# Reading the E81 side of a rhodanese domain: a 64-residue minibinder, change by change

The thing to notice about this site is its one acidic side chain, a glutamate sitting among several lysines and arginines. A binder here has to deal with that lone negative charge and all the positive charge around it. The target is a rhodanese domain-containing protein from Streblomastix strix (the sequence may be one domain of it), and the binder is a small helical protein.

Both the complex structures and the verdicts on binding come from computation, not from the bench, so whether any of these designs really binds is unknown.

Target sequence: MSTSSVSFVEPQELAQWLKTDNSGTIVIDVRDTDFTGNRIPGSRNMPANQFIENVDILIENLQQQEPKPNKIVFHCQHSKERGPNAARLFRKKSLNALPSIEVYNLHGGFHEYEQIFKDDETMLEKIF

Starting binder: QIDFEMLEEIFEDGNEEEFEEILKEYLYYYEKGYIDDEEFDEFYELFEKHYEKYLKKKGKGKWK

In silico complex, binder last:
């Protein structure tokens, strides 16, 4: 049975990936007007309302990265619509260029991540 | 509105599996209260439009 959706990753597991293989794990934050407060350290903000226009550039940039990343994680605030849809579009467009990359959604979005890591400054970065 | 643009892009060349899984996902979102009645109605209207278009293309190859 093939999966029809991008897999979910729990905040704690993502944190472990970032600690053990930071350069191999790409985090894409698709929050737009709600990109405020804190972010996951090292994440790239690609607002959902601009994602269609920029996804091909993202793919090209990742193809040229050495070593190539093995995981990409998408999230918005709650991972309800924007994050899952961005991840699905990325997977559809990246099959030839990045056939081995694992595509994930962050379960619970940045909301759950922030709740879990609120007392750990190394896992949160302020947005200025 | 912006999420629906991405959904339209996904649906444009979608296969049966993609339609089925996206519908399951949005039913789940609705059941859990992540999206409200209005948001689900907007989704379903878009889904139905594209799925009917998909079915017409599929049926065209089946019988003459």
């Amino acid at each position: 049975m093939s999966t029809s959706s991008v897999s979910f990753v729990e905040p704690q597991e993502l944190a472990q990936w970032l600690k053990t293989d930071n350069s191999g794990t790409i985090v894409i934050d698709v929050r737009d007007t709600d990109f405020t407060g804190n972010r996951i350290p090292g994440s790239r903000n690609m607002p959902a309302n601009q994602f269609i226009e920029n996804v091909d550039i993202l793919i090209e940039n990742l193809q040229q990265q050495e070593p190539k990343p093995n995981k990409i994680v998408f999230h918005c605030q709650h991972s309800k619509e924007r994050g899952p849809n961005a991840a699905r579009l990325f997977r559809k467009k990246s099959l030839n260029a990045l056939p081995s990359i694992e595509v994930y959604n962050l379960h619970g979005g940045f909301h759950e991540y922030e709740q879990i890591f609120k007392d750990d400054e190394t896992m949160l970065e302020k947005i200025f | 509105q912006i999420d629906f643009e991405m959904l339209e892009e996904i649906f444009e060349d979608g296969n049966e599996e993609e339609f089925e899984e996206i519908l399951k996902e949005y039913l789940y979102y609705y059941e859990k209260g992540y999206i409200d009645d209005e948001e689900f109605d907007e989704f379903y209207e878009l889904f139905e439009k594209h799925y009917e278009k998909y079915l017409k293309k599929k049926g065209k190859g089946k019988w003459k």

The glutamate is E81 on the target. Nearby are the target's K80, R82, R88 and K92, plus a greasier patch with F51, I52 and L89. Below, "the template" is the running best design, and each variant is compared with it. For the starting binder, the model gives no interface reliable enough to read contacts from.

## Helix 1, helix 2 and the loop after them

The first variant carries E9Q on helix 1, E17K on helix 2 and Y34L in the loop that follows. Predicted binding affinity following these three changes turns out lower, so the template stays as it was. Neither the old nor the new side chains have a trustworthy placement against the target, so the contacts can't explain the drop or say which change matters.

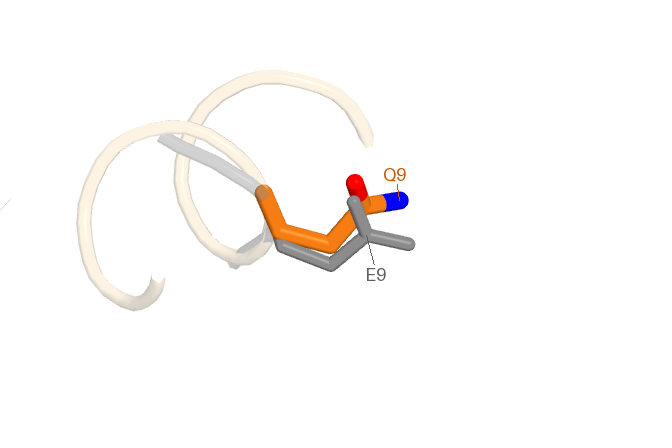
Close-up of E9Q, old side chain gray and new one orange, with no target residue (these would be blue) close enough to be drawn. The close-ups each come from a single predicted structure, whose polar contacts are dashed; the text counts only contacts that most of the models share.

Next come Y26H and Y29W together, both on helix 2. In this variant, the predicted bond with the target is about as strong as in the template, which is kept. The model does now place both residues: H26 hydrogen-bonds to the target's E81, and W29 lies against K80 and E81. With no reliable "before" picture, it's hard to say what was traded for those contacts.

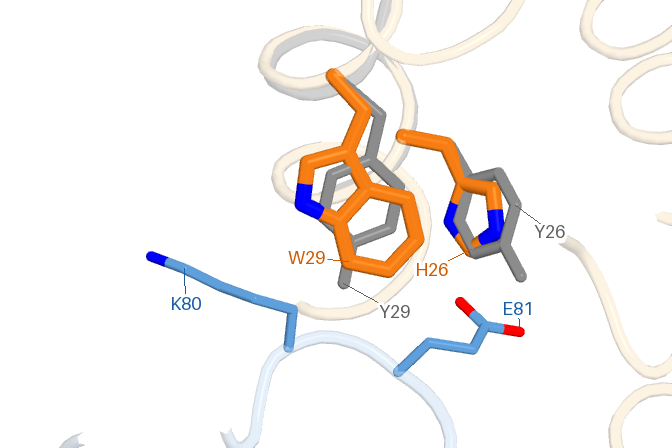
Close-up of Y26H and Y29W, with the target's K80 and E81 drawn.

Change: K32E, near the end of helix 2. Predicted effect on the binder's hold on the target: looser. The template stays. Position 32 has no dependable contact with either side chain, so the swap from positive to negative has no visible partner to explain it.

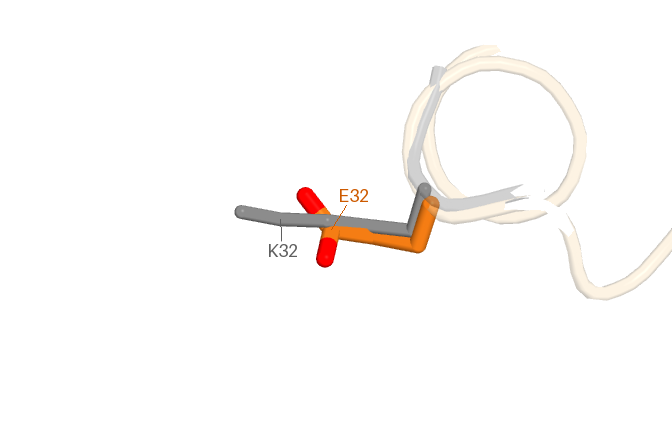
Close-up of K32E, with no target residue close enough to be drawn.

Then E25H, alone, in the middle of helix 2. Scoring it suggests better binding to the target, as a prediction, and H25 carries forward into the template. The old glutamate had no reliable placement. The new histidine's side chain hydrogen-bonds to the backbone of the target's K80 and rests against P84. A plausible reading is that histidine suits this spot because its ring can do both jobs, polar and nonpolar.

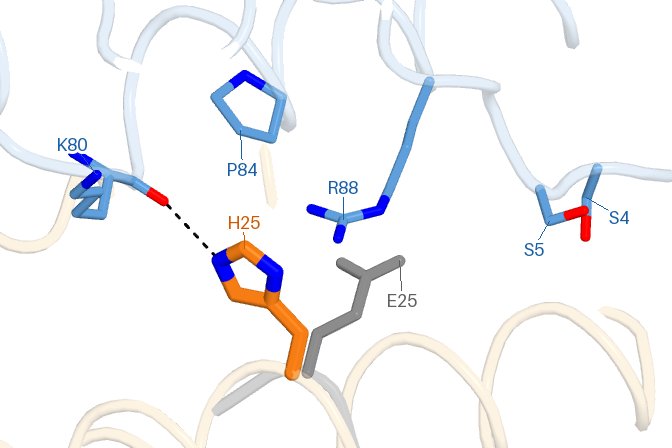
Close-up of E25H, with the target's S4, S5, K80, P84 and R88 drawn.

K32E comes up again, now with H25 in place. The variant's affinity for the target is estimated to be far lower than the template's, and K32 is kept. In the template, K32 has no steady contact with the target, and in the variant the interface can't be read with confidence. The contacts don't say why.

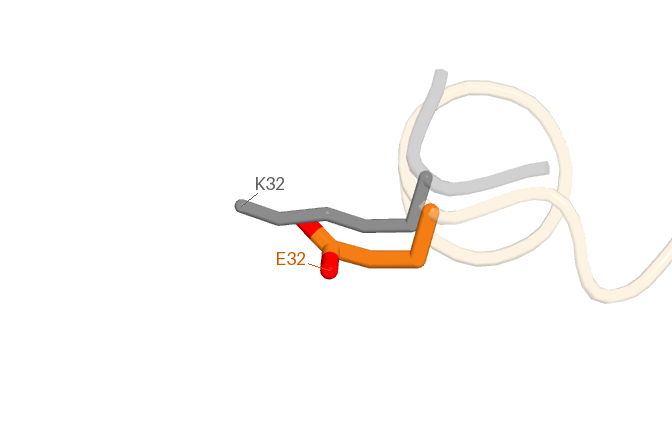
Close-up of K32E in the H25 background, with no target residue close enough to be drawn.

## The start of helix 1

F4L and E5K sit side by side on helix 1. Should the binder carry both, its affinity for the target is predicted to rise, and both go into the template. The contacts give little away: position 4 has no steady contact before or after, and position 5 only grazes the target's I52, whether as glutamate or lysine. The gain belongs to the pair, and the reason stays open.

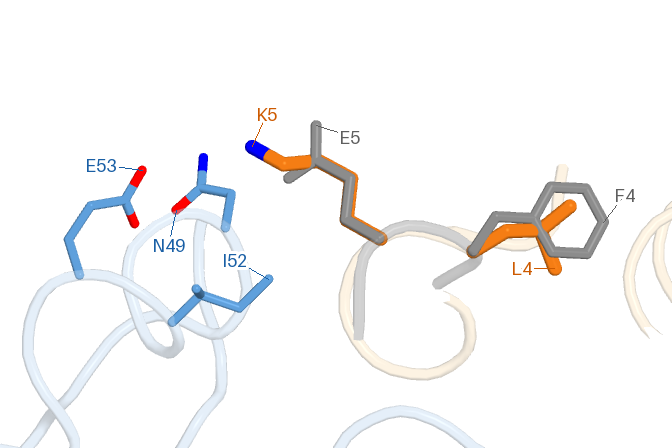
Close-up of F4L and E5K, with the target's N49, I52 and E53 drawn.

## Helix 2 against K80, E81 and R88

Y29W now gets a variant to itself. Predicted binding affinity following the change turns out lower, and Y29 stays. Tyrosine and tryptophan both lie against the target's K80, so that contact survives. What goes missing is nearby: the binder's Y26 no longer rests against E81. The larger ring may be disturbing its neighbor, though that's only an inference.

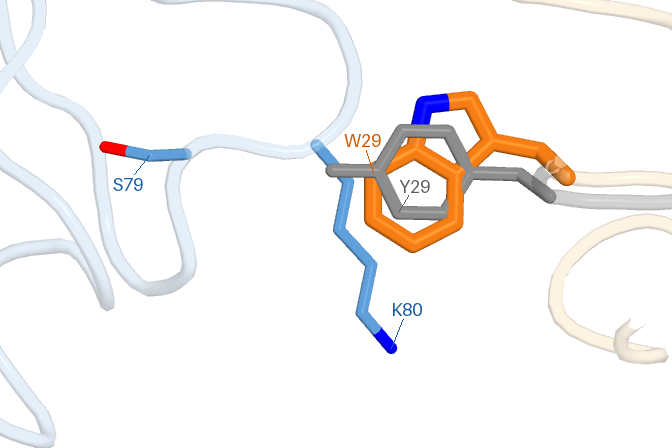
Close-up of Y29W, with the target's S79 and K80 drawn.

The next variant has E21Y and Y26K, both on helix 2. Its bond with the target is predicted to be much weaker than the template's, so neither change is kept. In the template, E21 forms a salt bridge with the target's R88, while Y26 lies against E81 and hydrogen-bonds to N85. In the variant, neither position has a reliable placement. Losing the negative charge opposite R88 probably hurts, but the two changes can't be separated.

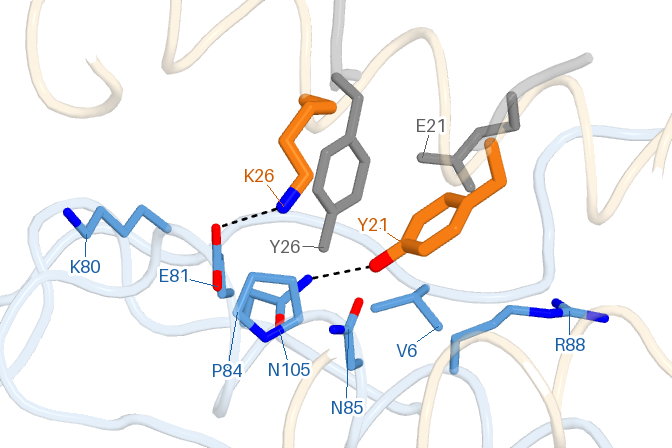
Close-up of E21Y and Y26K, with the target's V6, K80, E81, P84, N85, R88 and N105 drawn.

## Helix 1 against N85, R82 and K92

Change: L7M, on helix 1. Predicted effect on the binder's hold on the target: looser. The template keeps L7. Both side chains rest against the target's N85, so the difference shows up elsewhere. I2 loses its contact with E81, and the backbone hydrogen bond to K92 passes from D13 to I10. Why so mild a swap should cost binding isn't clear from that.

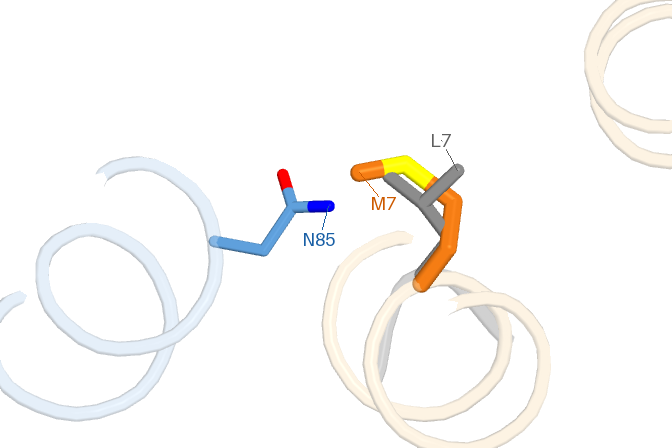
Close-up of L7M, with the target's N85 drawn.

D3Y on helix 1 comes together with E18I on helix 2. Scoring the pair suggests poorer binding to the target, again as a prediction, and the template is unchanged. D3 had only slight contact with the target's N49 and E81, while Y3 lies against R82. E18 had a salt bridge with K92, but I18 merely brushes R88. H25 also loses a hydrogen bond to R88. Isoleucine can't replace the lost charge pairing, which likely counts against the variant, though Y3's share is unknown.

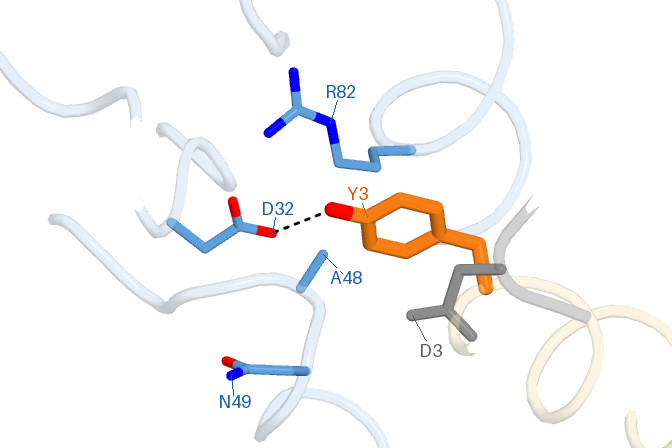
Close-up of D3Y, with the target's D32, A48, N49 and R82 drawn.

D13W is a single change at the far end of helix 1. The variant's affinity for the target is estimated to be lower than the template's, and D13 stays. The backbone hydrogen bond from position 13 to the target's K92 is still there, and the tryptophan adds packing against K92. On contacts alone this looks like a gain, so they don't explain the result.

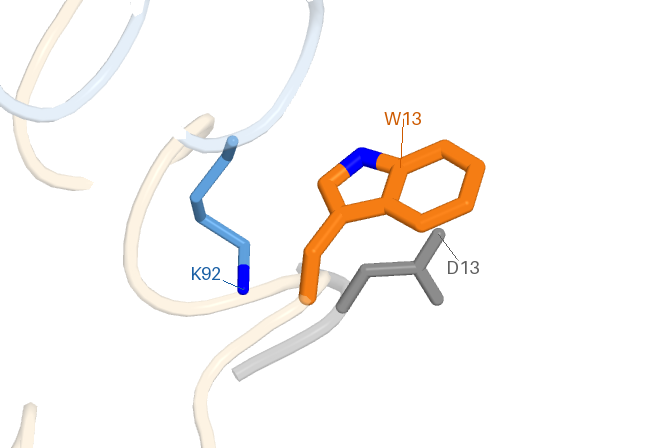
Close-up of D13W, with the target's K92 drawn.

I2F and D13G touch both ends of helix 1. Should the binder carry them, its affinity for the target is predicted to hold steady, and the template is kept. I2 rested against E81, whereas F2 rests against N49. G13 has only faint contact with K92, without the backbone hydrogen bond, and E9 loses its contact with L89. Gains and losses may cancel here, but the pair can't show which change does what.

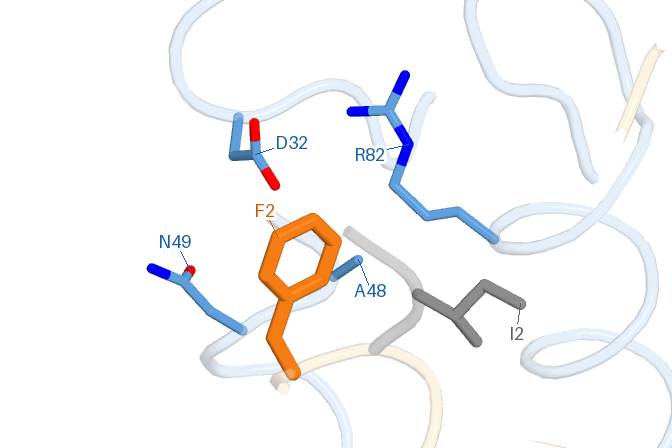
Close-up of I2F, with the target's D32, A48, N49 and R82 drawn.

Position 3 returns as D3N, alone. Predicted binding affinity following the change turns out higher, and N3 joins the template. The aspartate made only light contact with N49 and E81. The asparagine lies against E81 and R82, and its side chain hydrogen-bonds to N85 and to the backbone of R82. Dropping a negative charge beside E81 while staying polar probably helps. I2 also shifts, leaving E81 for A48, N49 and I52, while M6 loses F51 and E9 loses L89.

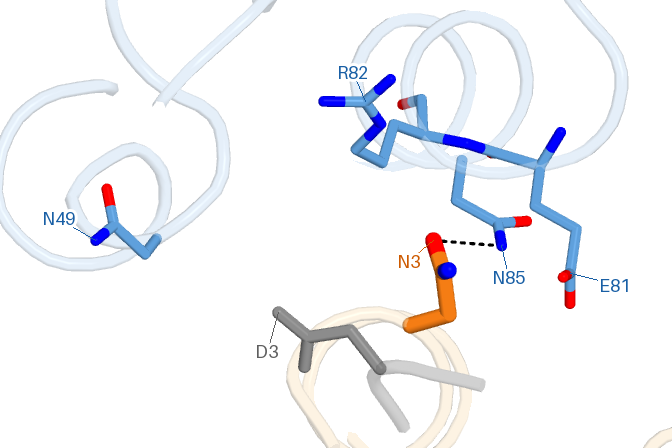
Close-up of D3N, with the target's N49, E81, R82 and N85 drawn.

## Helix 2 and the loop around E81

This variant has Y26W on helix 2, I35V in the loop and E39Q on helix 3. Its bond with the target is predicted to be much weaker than the template's, and none of the three is kept. Y26 had been hydrogen-bonding to the target's E81 and N85, I35 lay against E81, and E39 sat near E81 with the same negative charge. None of the new residues is placed reliably. Tryptophan lacks tyrosine's hydroxyl, which may matter, but the variant can't single it out.

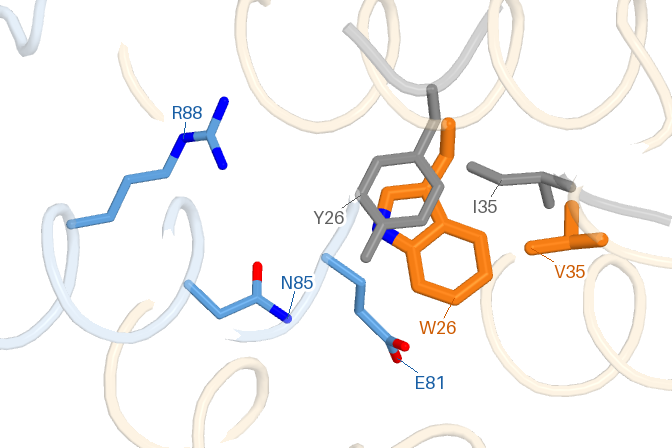
Close-up of Y26W and I35V, with the target's E81, N85 and R88 drawn.

Y26H and Y29W are paired again, on the improved template. Change: both together. Predicted effect on the binder's hold on the target: far looser. Both tyrosines stay. In the template, Y26 hydrogen-bonds to E81 and N85 and Y29 rests against K80; in the variant, neither replacement has a dependable placement. The starting binder tolerated this same pair, perhaps because it had no well-defined interface to lose.

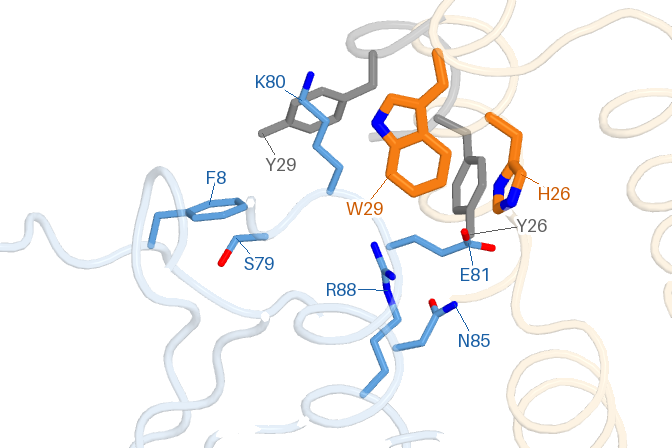
Close-up of Y26H and Y29W in the later template, with the target's F8, S79, K80, E81, N85 and R88 drawn.

## Position 9 and the K80 edge

E9L on helix 1, Y29W on helix 2 and Y34N in the loop arrive together. Scoring them suggests better binding to the target, as a prediction, and all three are carried forward. E9 made only light contact with the target's I52, L89 and K92, while L9 settles against I52 and L89. Positions 29 and 34 rest against K80 before and after. Leucine's greasy side chain plausibly suits I52 and L89 better than a charged one, but no variant isolates it.

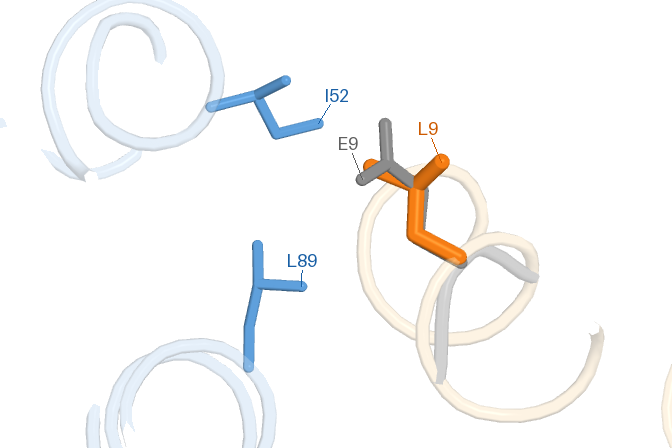
Close-up of E9L, with the target's I52 and L89 drawn.

That makes this variant the overall best, predicted to bind far better than the starting binder. It differs from the start by D3N, F4L, E5K, E9L, E25H, Y29W and Y34N.

Final binder: QINLKMLELIFEDGNEEEFEEILKHYLYWYEKGNIDDEEFDEFYELFEKHYEKYLKKKGKGKWK

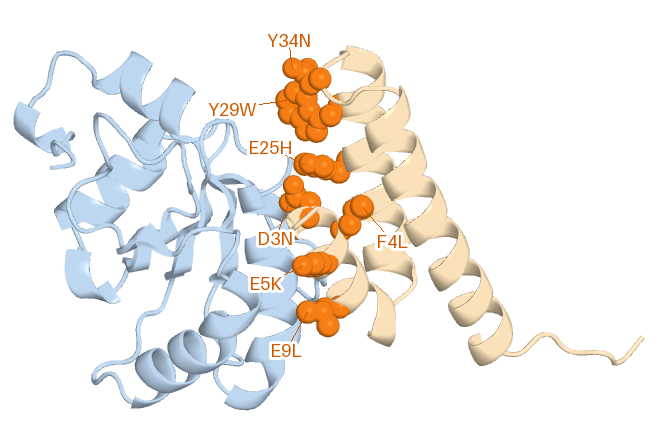
The whole final complex, target pale blue and binder pale orange, with the side chains that differ from the start as orange spheres.

## What this target wants from a binder

The predictions favor a polar, uncharged side chain at position 3, where asparagine reaches E81, R82 and N85, and histidine at 25, against K80 and P84. Each of those gains came from a single change, so they're the firmest lessons here.

They also favor keeping acids on helix 2 opposite the target's positive charges: E21 facing R88 and E18 facing K92. Both were replaced only in company, so the support is good but not clean. Y26 looks worth keeping for its bonds to E81 and N85. Lysine, tryptophan and histidine all came with large predicted losses once the interface was defined, though always alongside other changes.

On helix 1, nonpolar side chains suit the patch around I52 and L89. In the final model, I2, M6 and L9 all touch I52, and M6, L9 and I10 touch L89. Leucine is favored over methionine at 7.

As for what to avoid, glutamate at 32 was predicted to hurt both times, and tryptophan at 13 hurt despite its extra contact. Tryptophan at 29 is unsettled: predicted worse alone, yet part of the final gain. The benefit of F4L with E5K is real only as a predicted pair effect, with no contact to explain it.